Client: My target is a phasin family protein from Nitrospirota: MAKDFTNSFNELVALATKFVESQKGTWDHYAWLDFISEVQKKGFDITDDLQDQLGSVTESMKKCYNAIGDTKGFQNILGEISQSSIEFVKKNKGVWNNDGWESYIKDLQKKGLALNDMTQSYAGNILESVKSLYSFIPVAGKPAKTAAK

My starting design is an 83-residue minibinder: NKKAEELRKKMLAPIIRYMEHFFIAMRIFINMLKKKAEEGTEEALKEAEEGALLGLELQLQHNLEVIKMLQQMDKEVEEVKRQ

How does it sit?

Consultant: It lays two helices against a mostly helical target. The first sets I24, A25 and I28 against hydrophobic target residues including F9, L12, F19 and F35. The second runs from target F5 and I137 past S82 to Q75. These structures are computed, so every effect on binding is a prediction, not a measurement. Each mutant is compared with the working design, the best so far.

Client: Binder I24 touches target A16, F19 and F35, and L60 touches target S82 and I86. Does I24D with L60M compromise recognition?

Consultant: Yes, predicted recognition is severely compromised, and no reliable pose emerges. Burying a charged aspartate among hydrophobic side chains is the likely cause, though the two substitutions aren't separated.

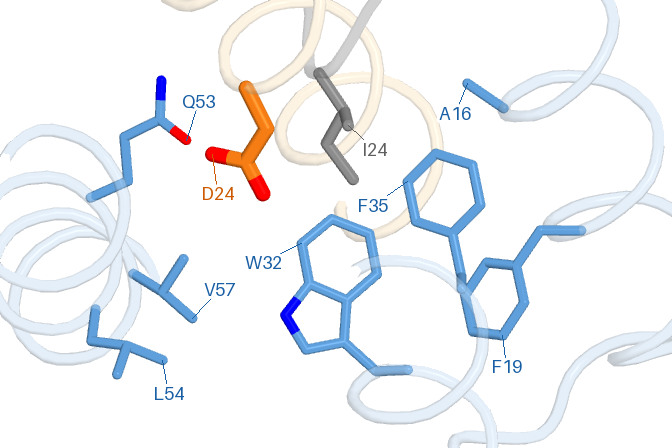
I24D near target A16, F19 and F35, with the old side chain gray, the new one orange and target residues blue. In every panel, a dashed line is a polar contact in that particular model; the discussion ignores those that don't recur across predictions.

Client: I'm planning A13L and I28Q. A13 meets target Y65, while I28 nestles among target L12, F35, V39, F44, I46 and L54. What happens to binding?

Consultant: Predicted binding falls sharply, and the binder can't be placed with confidence. A polar amide probably suits that greasy pocket poorly, but A13L may share the blame.

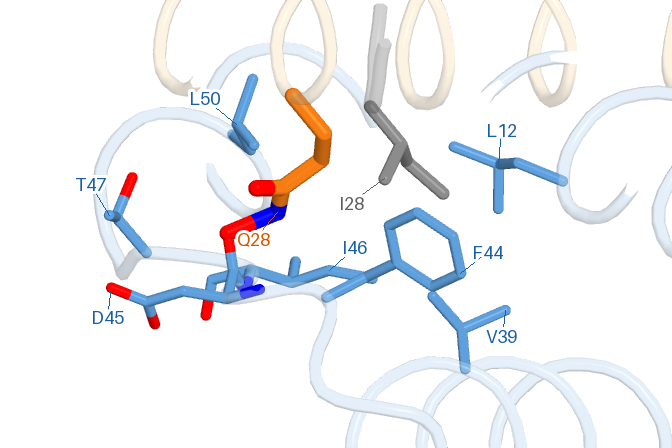
I28Q among target L12, V39, F44 and I46.

Client: A25 sits against target F9, L12 and V13, and Q71 grazes target Q75. Does the A25W, Q71H mutant bind better or worse?

Consultant: Far worse in the prediction, again without a trustworthy pose. Tryptophan is plausibly too large for the space alanine occupies, although Q71H can't be excluded. The start remains the working design.

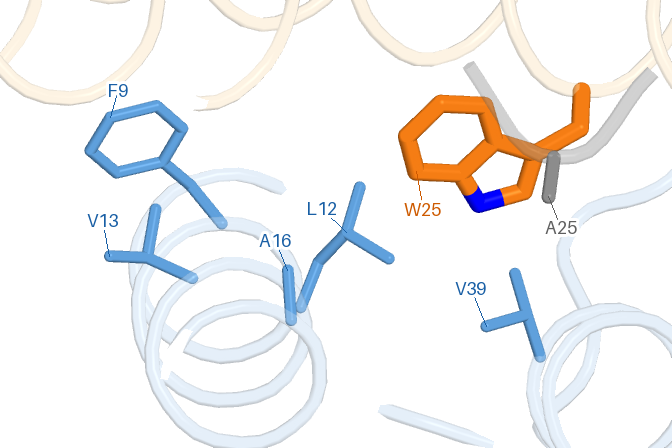
A25W beside target F9, L12 and V13.

Client: H21 touches target A16, T17 and V20, hydrogen-bonding to T17, and R27 lies on target L54 and V57. Before I order H21A with R27K, does it hurt binding?

Consultant: No, it is predicted to help, and both enter the working design. A21 keeps target A16 and T17 without the hydrogen bond, and K27 keeps the arginine's partners. Binder R17 gains target E21, and binder I24 gains target L54. Smaller side chains may let the helix settle better, but neither substitution earns the credit alone.

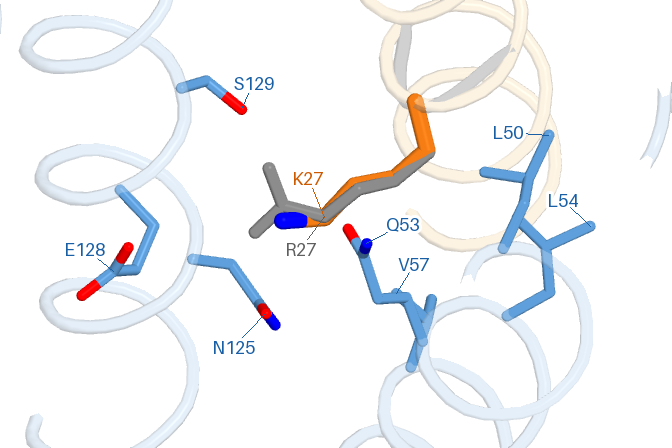
R27K near target L54, V57 and E128.

Client: I16 contacts target M61, C64 and Y65, and G55 just brushes target L133. Does I16R with G55Q compromise recognition?

Consultant: No, modelled recognition is about the same, so neither is kept. R16 holds only target Y65, while Q55 reaches target F9, which binder M26 loses. Gains and losses may cancel.

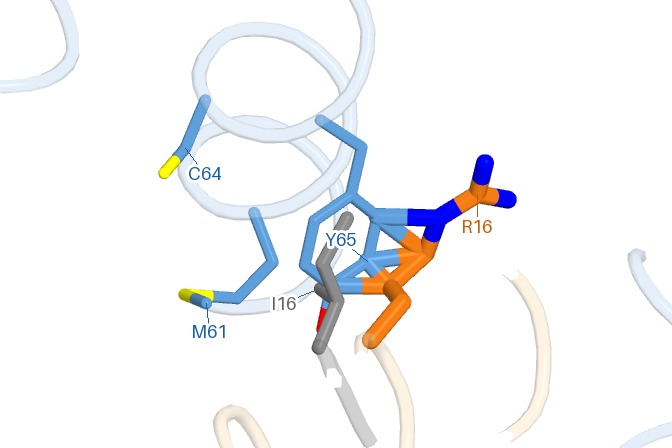
I16R beside target M61, C64 and Y65.

Client: Binder E50 has no steady target contact. What happens if I introduce E50D?

Consultant: Predicted binding stays put. Aspartate finds no steady partner either, and keeping the charge at an unengaged position presumably changes little.

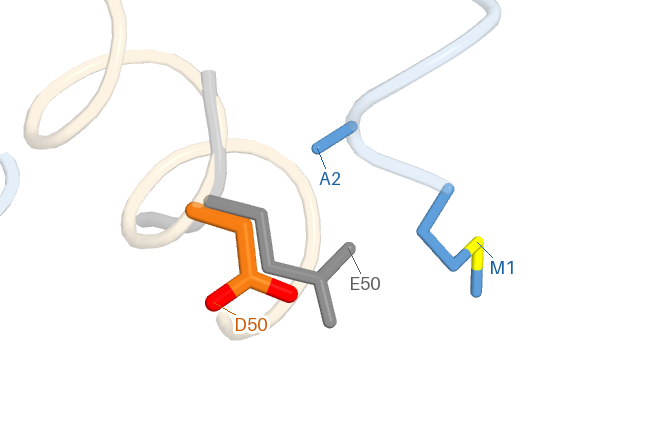
E50D near target M1 and A2.

Client: R17 touches target V20 and forms a salt bridge with target E21, and M73 touches target T71. Is R17W with M73Y better or worse?

Consultant: Neither, computed binding is similar. W17 lies against target V20 and K24, and Y73 still meets target T71. New packing, plus hydrogen bonds from binder R8 to the target backbone, may offset the lost salt bridge.

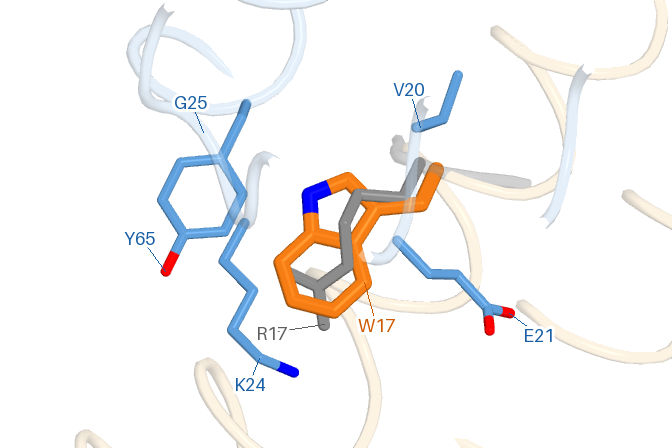
R17W near target V20, E21 and K24.

Client: N31 hydrogen-bonds to the backbone of target D45 and touches target L50, while L33 contacts target F5 and F136. Would N31M with L33Y hurt binding?

Consultant: Yes, binding is expected to suffer, so both are dropped. The new side chains keep those packing partners, but methionine can't supply asparagine's hydrogen bond. That loss is a plausible cause, though the bulkier tyrosine could contribute.

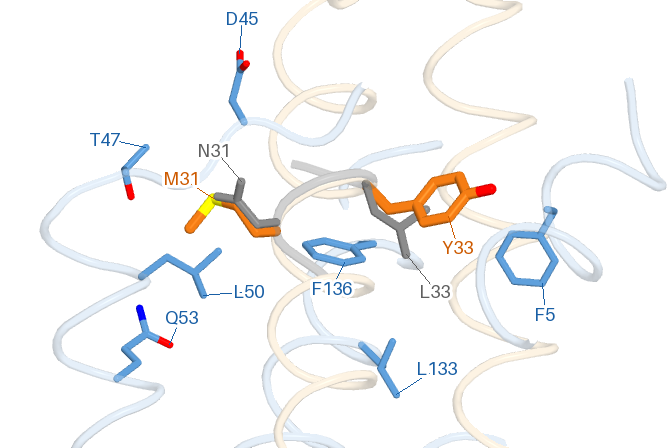
N31M and L33Y with target F5, D45, L50 and F136.

Client: L70 rests on target F74 and Q75, with a backbone hydrogen bond to the latter. Does L70F compromise recognition?

Consultant: No, predicted recognition is essentially unaffected. F70 adds target T71 to its neighbours but lacks the hydrogen bond. The site seems to accept a ring without rewarding it.

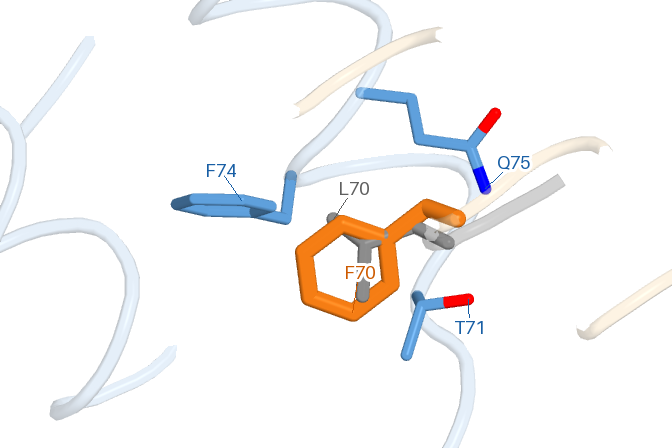
L70F beside target T71, F74 and Q75.

Client: A21 touches target A16 and T17. What happens to binding with A21W?

Consultant: Modelled binding decreases, so alanine stays. W21 contacts target A16 and V20 but loses T17, and binder R17 no longer lies against target E21. A large ring probably disturbs the close approach of the helices.

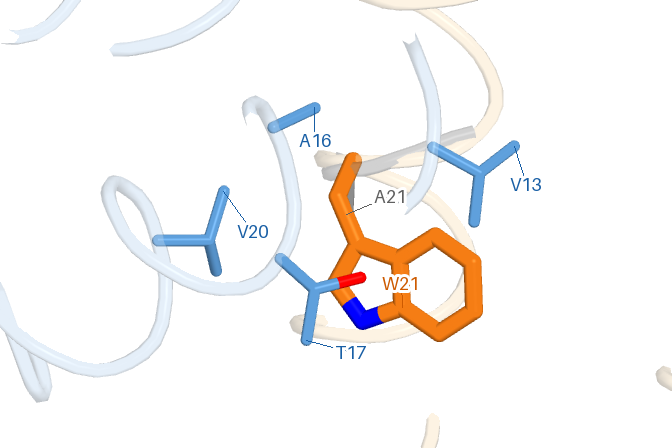
A21W near target A16, T17 and V20.

Client: I'm deciding whether to order L60K, where the leucine meets target S82 and I86. Better or worse?

Consultant: Better; predicted binding improves, and K60 joins the working design. It touches the same two residues, while binder K27 gains a salt bridge to target E128 and binder M19 reaches target F74. Lysine's carbon chain and polar tip may suit this partly polar surface, though the local contacts don't explain the gain.

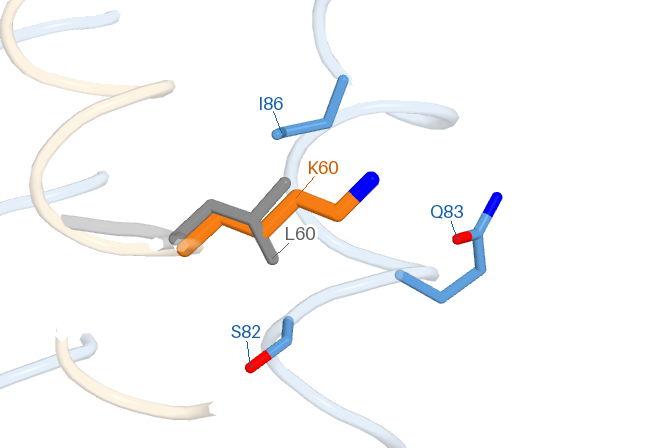
L60K beside target S82, Q83 and I86.

Client: A21 now touches target A16, T17 and V20, and K60 has target S82 and I86. Before I order A21E with K60L, does it hurt?

Consultant: Yes, predicted binding suffers badly. The new glutamate hydrogen-bonds to target T17 but sits close to the target's own E21, where like charges should repel. L60 keeps the same neighbours, and binder K27 loses its salt bridge. Undoing L60K presumably accounts for part of the drop, with repulsion adding to it.

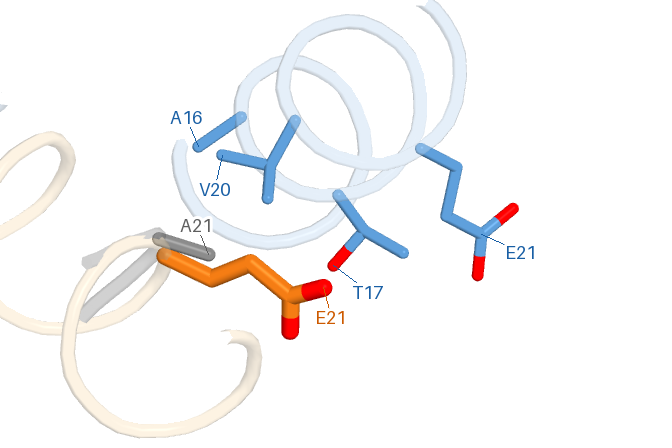
A21E near target A16, T17, V20 and E21.

Client: L45 only skims target V139 and A144, and E47 touches target M1. Does L45Y with E47W compromise recognition?

Consultant: No, computed recognition hardly moves. Y45 has no lasting contact, and W47 picks up target F5 as binder L33 loses it. This looks like an exchange of contacts with no net benefit.

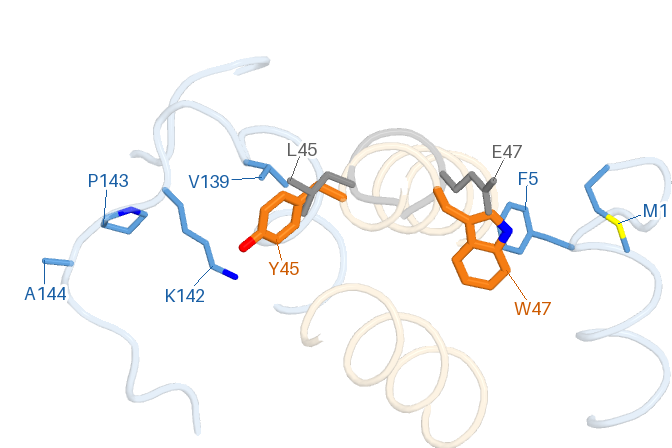
E47W and L45Y with target M1, F5, V139 and A144.

Client: With K60 against target S82 and I86, what happens if I introduce K60Q?

Consultant: Predicted binding holds level, and lysine stays. Q60 shifts to target V89, while binder E5 and R8 gain hydrogen bonds to target T71 and Q75. That suggests a positive charge isn't essential at position 60.

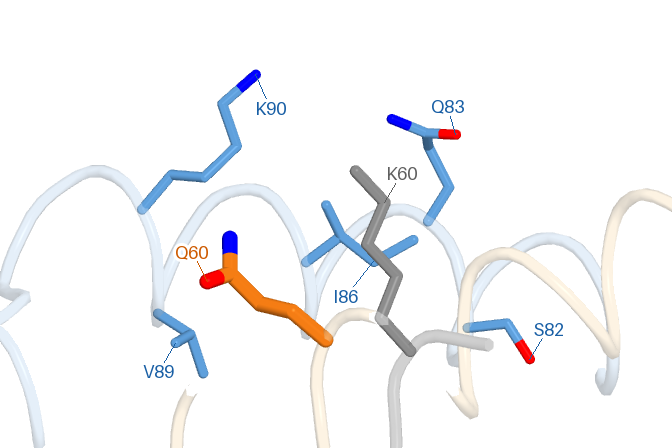
K60Q near target S82, I86 and V89.

Client: A52 contacts target L133, F136 and I137. Does A52M bind better or worse?

Consultant: Neither, by the prediction. M52 keeps target L133 and I137 but not F136, and binder L53 loses target I137. The longer side chain apparently just redistributes the packing.

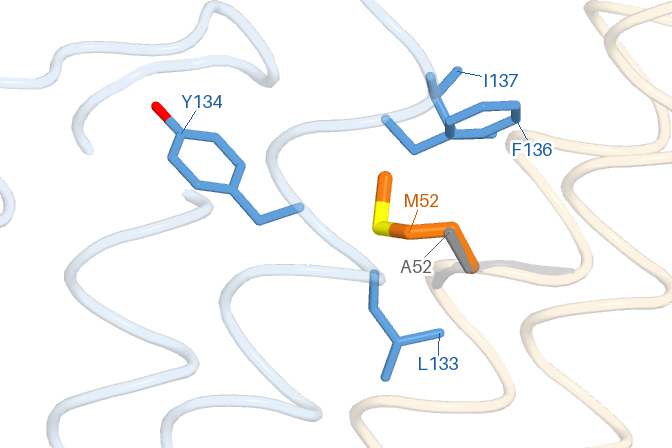
A52M among target L133, F136 and I137.

Client: K34 leans on target F136, and L58 on target F9. Would K34M with L58I hurt binding?

Consultant: No, the pair is predicted to be essentially neutral. Both contacts persist, probably because methionine can stand in for lysine's carbon chain, and isoleucine for leucine.

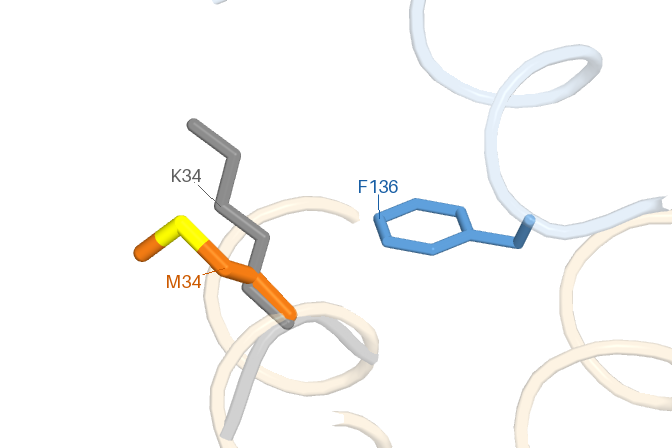
K34M beside target F136.

Client: I24 now touches target A16, F19, F35 and L54, while binder K46 has no steady partner. Does I24L with K46E compromise recognition?

Consultant: No, predicted recognition improves, and both enter the working design. L24 keeps those neighbours and adds target V57, while E46 stays unengaged. The gain comes despite losing binder K27's salt bridge. Leucine's different branching may fit the pocket better, but a longer-range charge effect from K46E is also possible.

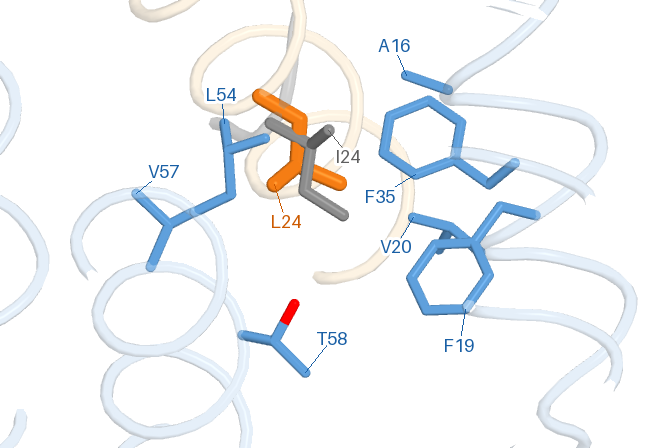
I24L among target A16, F19, F35, L54 and V57.

Client: E50 now touches target M1, and L58 still meets target F9. I'm planning E50W with L58Y. What happens?

Consultant: Modelled binding stays about where it is. W50 moves onto target F5, and Y58 keeps target F9 while hydrogen-bonding to target T6. The contacts don't reveal why this brings no gain.

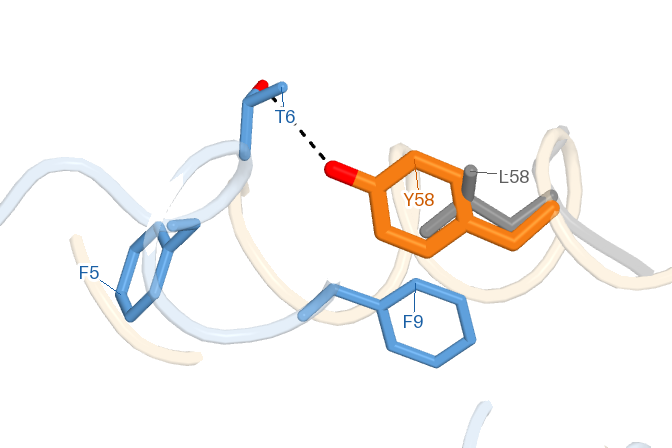
L58Y near target F5, T6 and F9.

Client: R8 hydrogen-bonds to target T71 and Q75 and lies along T71 and K72, while L53 touches target I137. Is R8E with L53E better or worse?

Consultant: Neither, predicted binding is comparable. E8 still hydrogen-bonds to target Q75, E53 keeps target I137, and binder K9 and I16 gain target I68. Both positions seem tolerant of a change in charge.

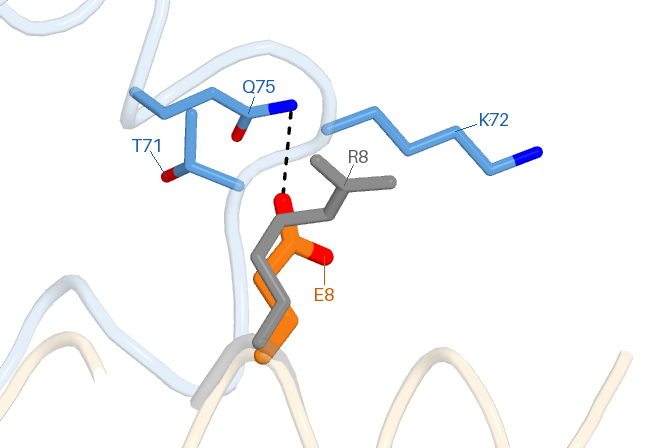
R8E near target T71, K72 and Q75.

Client: Which design comes out best overall?

Consultant: The one carrying H21A, I24L, R27K, K46E and L60K, predicted to bind far better than the start: NKKAEELRKKMLAPIIRYMEAFFLAMKIFINMLKKKAEEGTEEALEEAEEGALLGLELQKQHNLEVIKMLQQMDKEVEEVKRQ

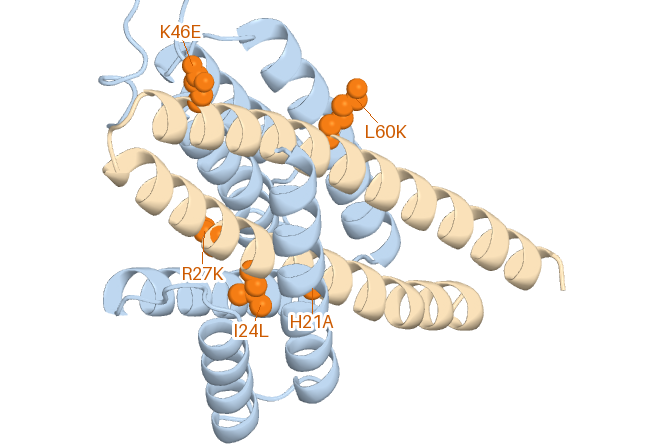
The final complex, with the target pale blue, the binder pale orange and side chains that differ from the start as orange spheres.

Client: So what does this target want from a binder?

Consultant: The predictions favor a hydrophobic core on the first helix: leucine at 24 against target F19, F35 and V57, isoleucine at 28 against target L12, V39 and F44, and small alanines at 21 and 25. Binder F23, F29 and L33 extend that packing. Around it, they favor keeping N31 for its hydrogen bond to the backbone of target D45, and lysine or glutamine at 60. K27 and E46 belong to the best design, but like L24 they are only judged in pairs.

They argue against bulk or negative charge at binder position 21 and, less certainly because those substitutions come paired, against charge at 24, bulk at 25 and polarity at 28. Larger side chains at binder positions 47, 50, 52, 58 and 70 are tolerated but bring no predicted gain, so fit along the first helix appears to matter more than added bulk on the second.